The target was a tRNA nucleotidyltransferase from Photobacterium, and the sequence used may represent only one domain of the protein. The site was a patch of short helices and loops, mostly toward the C-terminal end, addressed by a helical minibinder of 81 residues.

Target sequence: MTADKVIQIYSLFQQSAITVWIDGGWGIDALLGQQTRNHSDLDIVIQVHDVEKAIHILQEKGYMKQAEANVGDHNFVMIGDTDQIDFHVICFDDDGKGIYGPPDKNVFYPDYAFGHSGEIKGLTVNCISPQYQLESHSGYALRPCDFLDTQRLCEEFQLPVPCWLEPLS

Starting design: MTRRQRERREEIYKEYKEEMKELNKELGKLFLEFMKKMEKKGKKGVISQEEFEEAFEEMMKGLYKRTDEKKEEFEERMKNI

Predicted starting complex, target first:
């Protein structure tokens, strides 16, 4: 997933009045204002009412929805020739939380995850916030890129150092 | 999903997060050791991203096996709610 492709995809959604937030590794690089590494995927947070239109736009660009991902109703993947786009589908509640999945499971993006922007090759993009990007890394096994990404994020935004970075601080 | 099932699901998820937090602390210590080795050998910034990631994953594979086992255990517990 190249920076030029990220810009192209984001601009297509913007032109179609689809609000998205860049998450994951591209979201962190956008918050940092520079590409720090290669990324295979683009992670996007999208509202449920925009999903159908977003899928059609990407199908016209040669992406295909992955046929079988029995991993929740609120995630899907669009597969391209050389890359993929991972979607997290949310519904905002009255408190500004992005409800992620069935409401009775109580899984959500907090309100402070939204309202931040970053930059990719001069394009301003909506991003998941530095604070929530850091917090969300506590829920899975960390990869080499996760240590570097979270270290850069803490240094740039002066965030409290999480337990997995304590040896490096 | 019943109230009891929801409470049990949240409990299992909380336990998994705490276990993963401990494993990520161990991964962080090994990551620091790896970065020191790469710097001492003069390899920092000389090798490709792929070579860096591959060398790190090889060093961590025993610990990643433990994280995979914990994920499988978590998924099995979620199926049995």
């Amino acid at each position: 997933m190249t920076a030029d492709k990220v810009i192209q995809i984001y601009s297509l959604f913007q032109q179609s009045a689809i609000t998205v937030w860049i998450d994951g590794g591209w979201g962190i690089d956008a918050l940092l204002g520079q590409q720090t590494r290669n990324h295979s995927d683009l992670d996007i947070v999208i509202q449920v009412h925009d999903v159908e239109k977003a899928i059609h736009i990407l199908q016209e660009k040669g992406y295909m929805k992955q046929a079988e991902a029995n991993v929740g109703d609120h995630n899907f993947v669009m597969i391209g020739d050389t890359d993929q786009i991972d979607f997290h589908v949310i519904c905002f509640d009255d408190d500004g939380k992005g409800i992620y999945g069935p409401p009775d499971k109580n899984v959500f993006y907090p309100d402070y995850a939204f309202g931040h922007s970053g930059e990719i090759k001069g394009l301003t993009v909506n991003c998941i916030s530095p604070q929530y990007q850091l917090e969300s890394h506590s829920g899975y096994a960390l990869r080499p890129c996760d240590f570097l990404d979270t270290q850069r994020l803490c240094e740039e935004f002066q965030l409290p150092v999480p337990c997995w970075l304590e040896p490096l601080s | 999903m019943t109230r009891r099932q929801r409470e049990r699901r949240e409990e299992i998820y909380k336990e998994y997060k705490e276990e993963m937090k401990e494993l990520n602390k161990e991964l962080g210590k090994l990551f620091l050791e790896f970065m020191k080795k790469m710097e001492k050998k003069g390899k920092k910034g000389v090798i490709s991203q792929e070579e860096f990631e591959e060398a790190f994953e090889e060093m961590m594979k025993g610990l990643y096996k433990r994280t995979d086992e914990k994920k499988e255990e978590f998924e099995e517990r979620m199926k049995n709610i």

All structures and outcomes described here were computed, and no affinity was measured.

The site combined a loop running from S138 to R143 with a largely nonpolar surface formed by P144, F147, L148, C163, W164, P167 and L168. In the starting model, the binder's first helix lay across both, while its second helix reached the target's N38, R143 and P144 and its third met A141 and L142. Each mutant was made from the best design so far and compared with it.

The first mutant, M1Y, was predicted to impair binding. The binder's N-terminal methionine only grazed the target's D104, and tyrosine did no more. Although the binder's E53 gained a contact with the target's P144, nothing in the contacts explained the decline.

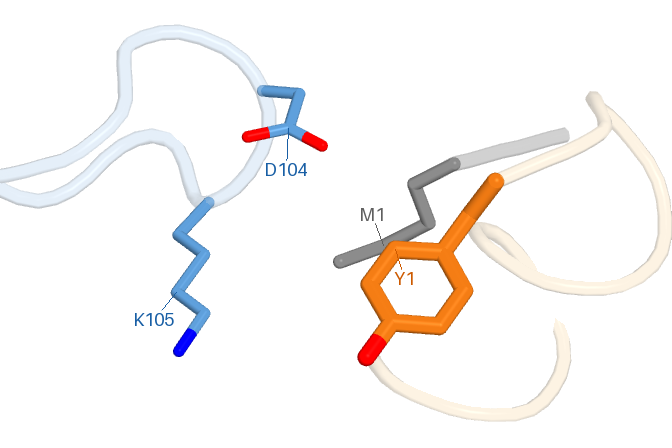
M1Y beside the target's D104 and K105, with the old side chain in gray, the new one in orange and target residues in blue. These views use one predicted model apiece and draw its polar contacts as dashes; the discussion ignores those that don't recur across predictions.

R6H left predicted binding about the same. In the first helix, arginine had brushed the target's D104, whereas histidine formed a hydrogen bond to its backbone, and the contact between binder E53 and target P144 appeared again. A hydrogen bond at the edge of an interface competes with water, which may be why it brought no clear gain. The swap was not kept.

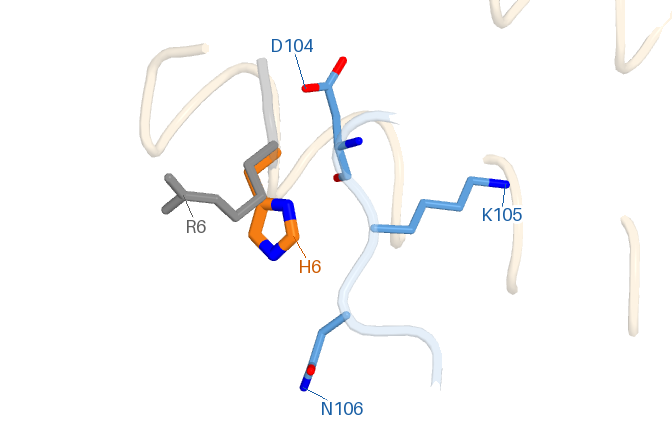
R6H with the target's D104, K105 and N106.

G28E was predicted to impair binding severely. This glycine, in the first helix, lay in light contact with the target's F147, W164 and P167, and with glutamate the complex could no longer be modelled reliably. A long, charged side chain probably found neither room nor a polar partner on that surface.

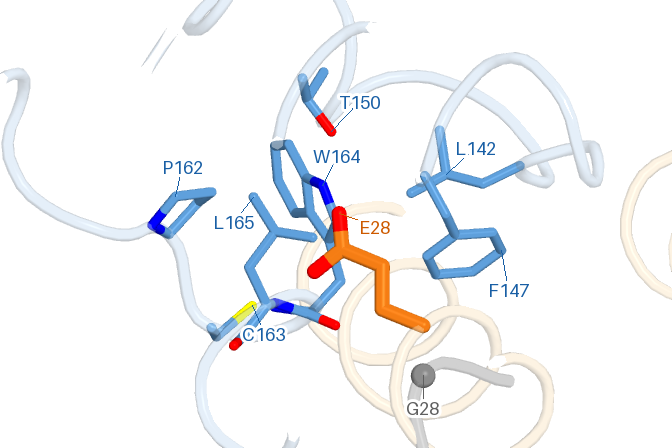
G28E laid onto the earlier design's pose, among target residues including F147, C163 and W164.

The double mutant F31L/F56Y was predicted to bind far worse and had no dependable binding mode. Binder F31 had rested against the target's F147, L148 and L168, and F56, in the second helix, against P144 and F147. Leucine offers less surface and tyrosine adds a hydroxyl, so either might have disturbed this nonpolar cluster.

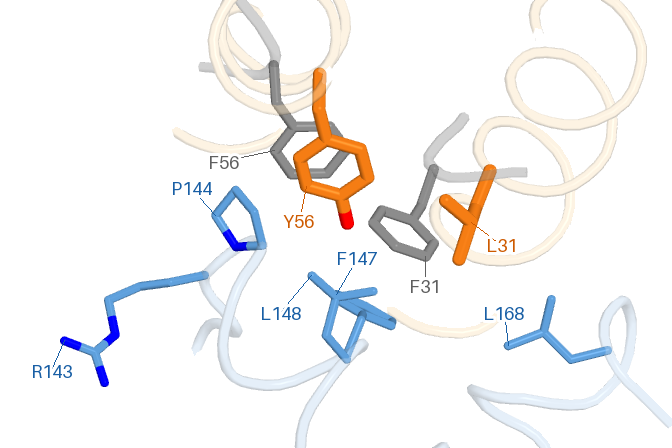
F31L/F56Y with the target's R143, P144, F147, L148 and L168.

K21L/F52I was likewise predicted to bind far worse, with its placement on the target uncertain. The lysine in the first helix had lain against the target's C163, and the phenylalanine in the second against L148. Both replacements were branched aliphatic residues that may have fitted poorly, but their effects could not be separated.

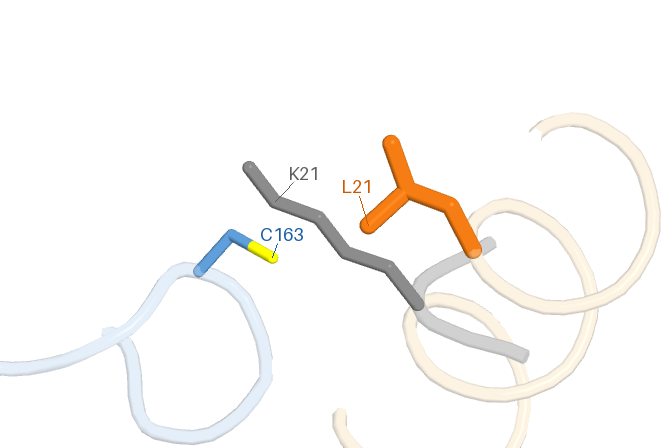
The K21L swap beside the target's C163.

With R6Y, predicted binding was essentially unchanged. Tyrosine lost even the arginine's faint contact with the target's D104. Since arginine, histidine and tyrosine performed alike, binder position 6 appeared to contribute little, and the starting design remained the reference.

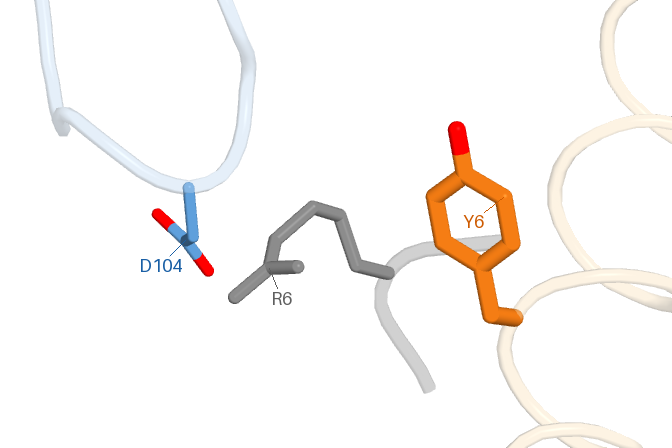
R6Y near the target's D104.

E57D was predicted to impair binding greatly. The glutamate, in the second helix, had formed a salt bridge with the target's R143, and the aspartate mutant could not be docked with confidence. Aspartate keeps the charge but is shorter by one methylene, suggesting that reach mattered here, although its weaker preference for helices may also have contributed.

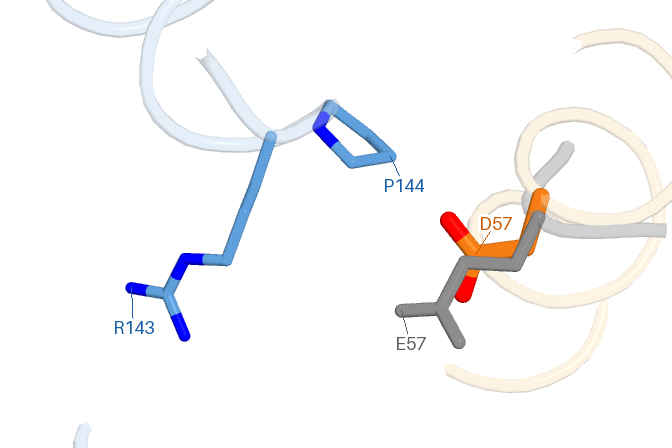
E57D with the target's R143 and P144.

K21N was predicted to improve binding. In place of the lysine's contact with the target's C163, asparagine made light contacts with S138, G139, C163 and W164. The binder's M20 also reached G139 and its N24 reached W164, while its F52 lost contact with L148. A shorter polar side chain may have let the first helix settle closer to the target loop. This mutant became the best design so far.

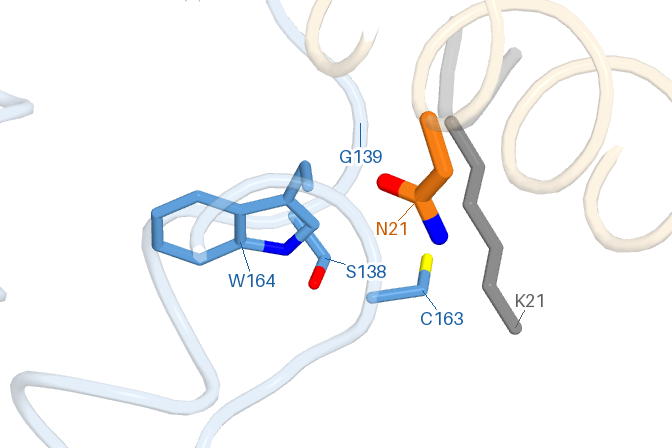
K21N among the target's S138, G139, C163 and W164.

On that background, G28A was predicted to bind better and was also retained. Where glycine had merely skimmed the target's F147, P167 and L168, alanine sat firmly against them. Its methyl group probably filled a small nonpolar gap that could not accept glutamate, and alanine also favors a helix more than glycine does.

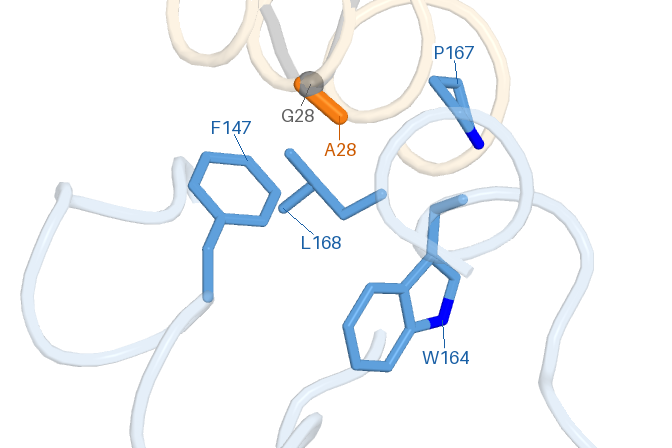
G28A with the target's F147, W164, P167 and L168.

L27Y was predicted to bind much worse. The leucine, in the first helix, had leaned on the target's F147, and no reliable complex was obtained with tyrosine. The larger, rigid ring and its hydroxyl were presumably hard to accommodate in the space leucine had occupied.

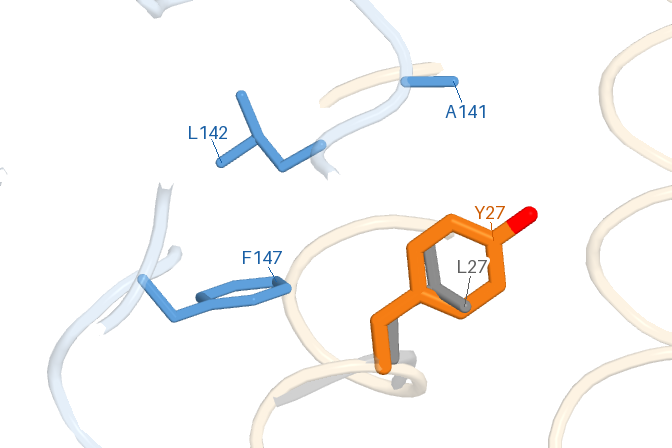
L27Y with the target's A141, L142 and F147.

A28I was predicted to impair binding sharply. Alanine's snug fit against the target's F147, P167 and L168 gave way to a model with no trustworthy pose. Because isoleucine is nonpolar, this result pointed to size as a limit at position 28: the gap seemed to admit a methyl group but neither of the larger side chains tried.

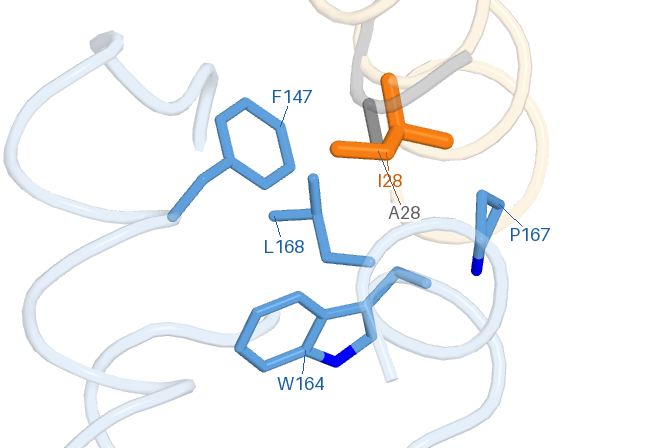
A28I with the target's F147, W164, P167 and L168.

For F31N, the prediction was far worse binding. Phenylalanine had by then spanned the target's P144, F147, L148 and L168, whereas asparagine retained only a glancing contact with P144. The hydrogen bond from binder Q49 to the backbone of target N38 also disappeared. Made alone, this swap supported a need for a large hydrophobic residue at position 31.

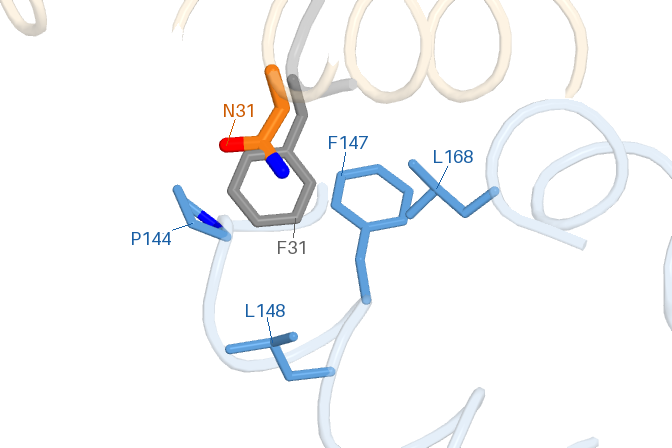
F31N with the target's P144, F147, L148 and L168.

K25Y/M60D was predicted to improve binding greatly, and both swaps were carried forward. In the first helix, lysine had touched the target's P167 and formed a salt bridge with E166; tyrosine gave up the bridge and lay against W164 and P167. Position 60, in a binder loop, had no lasting target contact as either residue, while binder M1 gained a contact with target D104. Aromatic packing against tryptophan and proline was a plausible source of the gain, but neither swap was tested alone, and M60D may have acted indirectly.

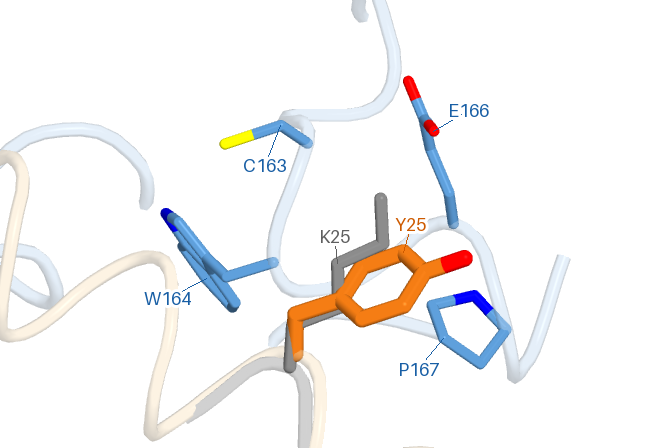
The K25Y swap with the target's C163, W164, E166 and P167.

N24D/Y64K was predicted to bind far worse, and its position on the target was unresolved. Binder N24 had hydrogen-bonded to the backbone of the target's Y140 and L142 and touched L142 and W164. Y64, in the third helix, had lain along A141 and R143 and also hydrogen-bonded to the L142 backbone. Aspartate lacks asparagine's side-chain hydrogen bond donor, and lysine would bring a positive charge near R143, so either could have been responsible.

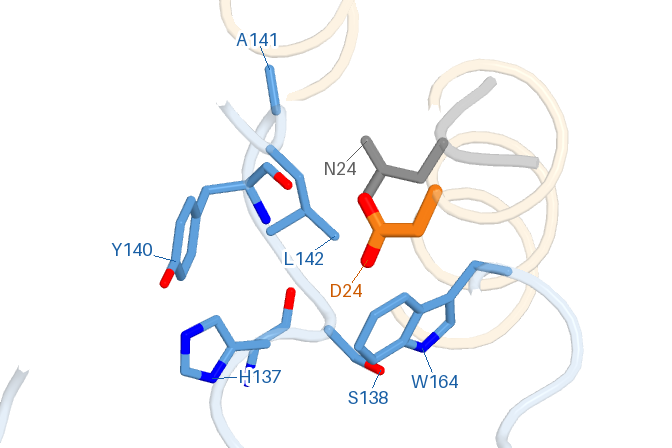
The N24D swap laid onto the earlier design's pose, with target residues including Y140, A141, L142 and W164.

L27H/L32K was predicted to impair binding markedly. Histidine kept the leucine's contact with the target's F147, and lysine, further along the first helix, kept the contact with L168 while adding a hydrogen bond to the P167 backbone. Binder M20 gained a contact with G139, but N21 lost C163 and E57 lost its salt bridge with R143. Polar groups on a hydrophobic face may have been costly to bury even where contact persisted, though the share of each swap was unknown.

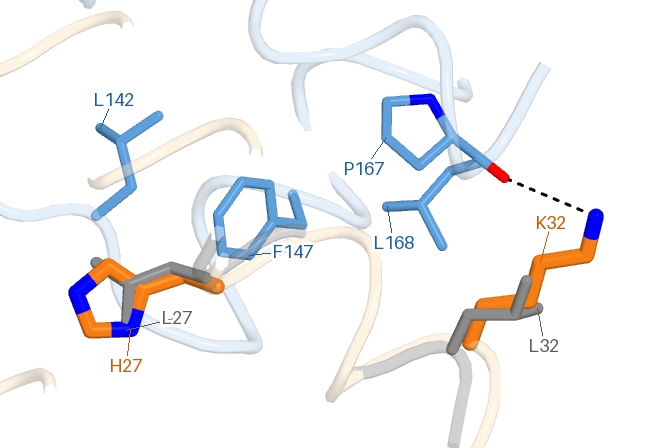
L27H/L32K with the target's L142, F147, P167 and L168.

Y64V made no appreciable difference to predicted binding and was not adopted. Valine still touched the target's R143 but lost the contact with A141 and the hydrogen bond to L142. The binder's K17, M20 and N21 gained contacts with G139, in N21's case a backbone hydrogen bond, while M1 and R9 lost theirs around D104 and K105. These shifts may have offset one another. The tyrosine thus seemed dispensable, which cast some suspicion on N24D in the earlier pair without clearing the lysine.

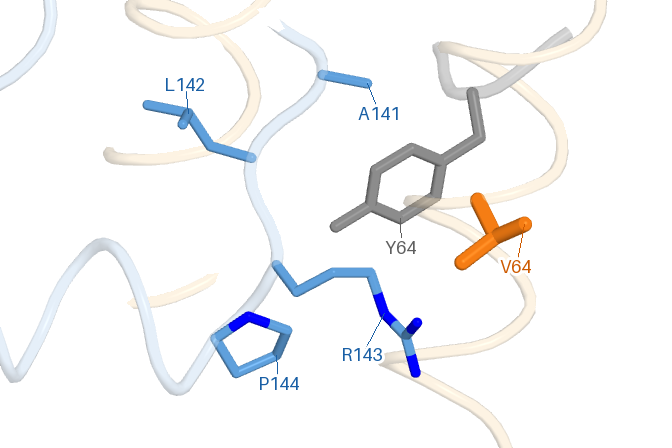
Y64V with the target's A141, L142, R143 and P144.

The best design overall carried K21N/K25Y/G28A/M60D. It had a confidently modelled interface and was predicted to bind far better than the starting design.

Final design: MTRRQRERREEIYKEYKEEMNELNYELAKLFLEFMKKMEKKGKKGVISQEEFEEAFEEMDKGLYKRTDEKKEEFEERMKNI

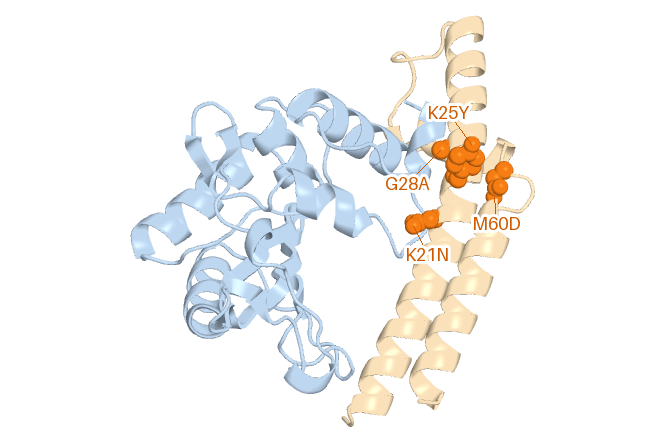
The final complex, with the target in pale blue, the binder in pale orange and side chains that differ from the start as orange spheres.

Taken together, the predictions favored a closely fitted hydrophobic face against the target's F147, L148, P167 and L168, with phenylalanine at binder position 31, leucine at 27 and alanine at 28. Glutamate at 57 was favored for reaching the target's R143, asparagine at 21 for the region of C163 and W164, and tyrosine at 25, tested only alongside M60D, for W164 and P167. The evidence for keeping N24 against the target loop's backbone, and for L32, F52 and F56, came only from paired swaps and was less certain. Positions 6 and 64 tolerated some change. The changes that the predictions disfavored most clearly were bulk at 28, tyrosine at 27, a small polar residue at 31 and a shortened acid at 57.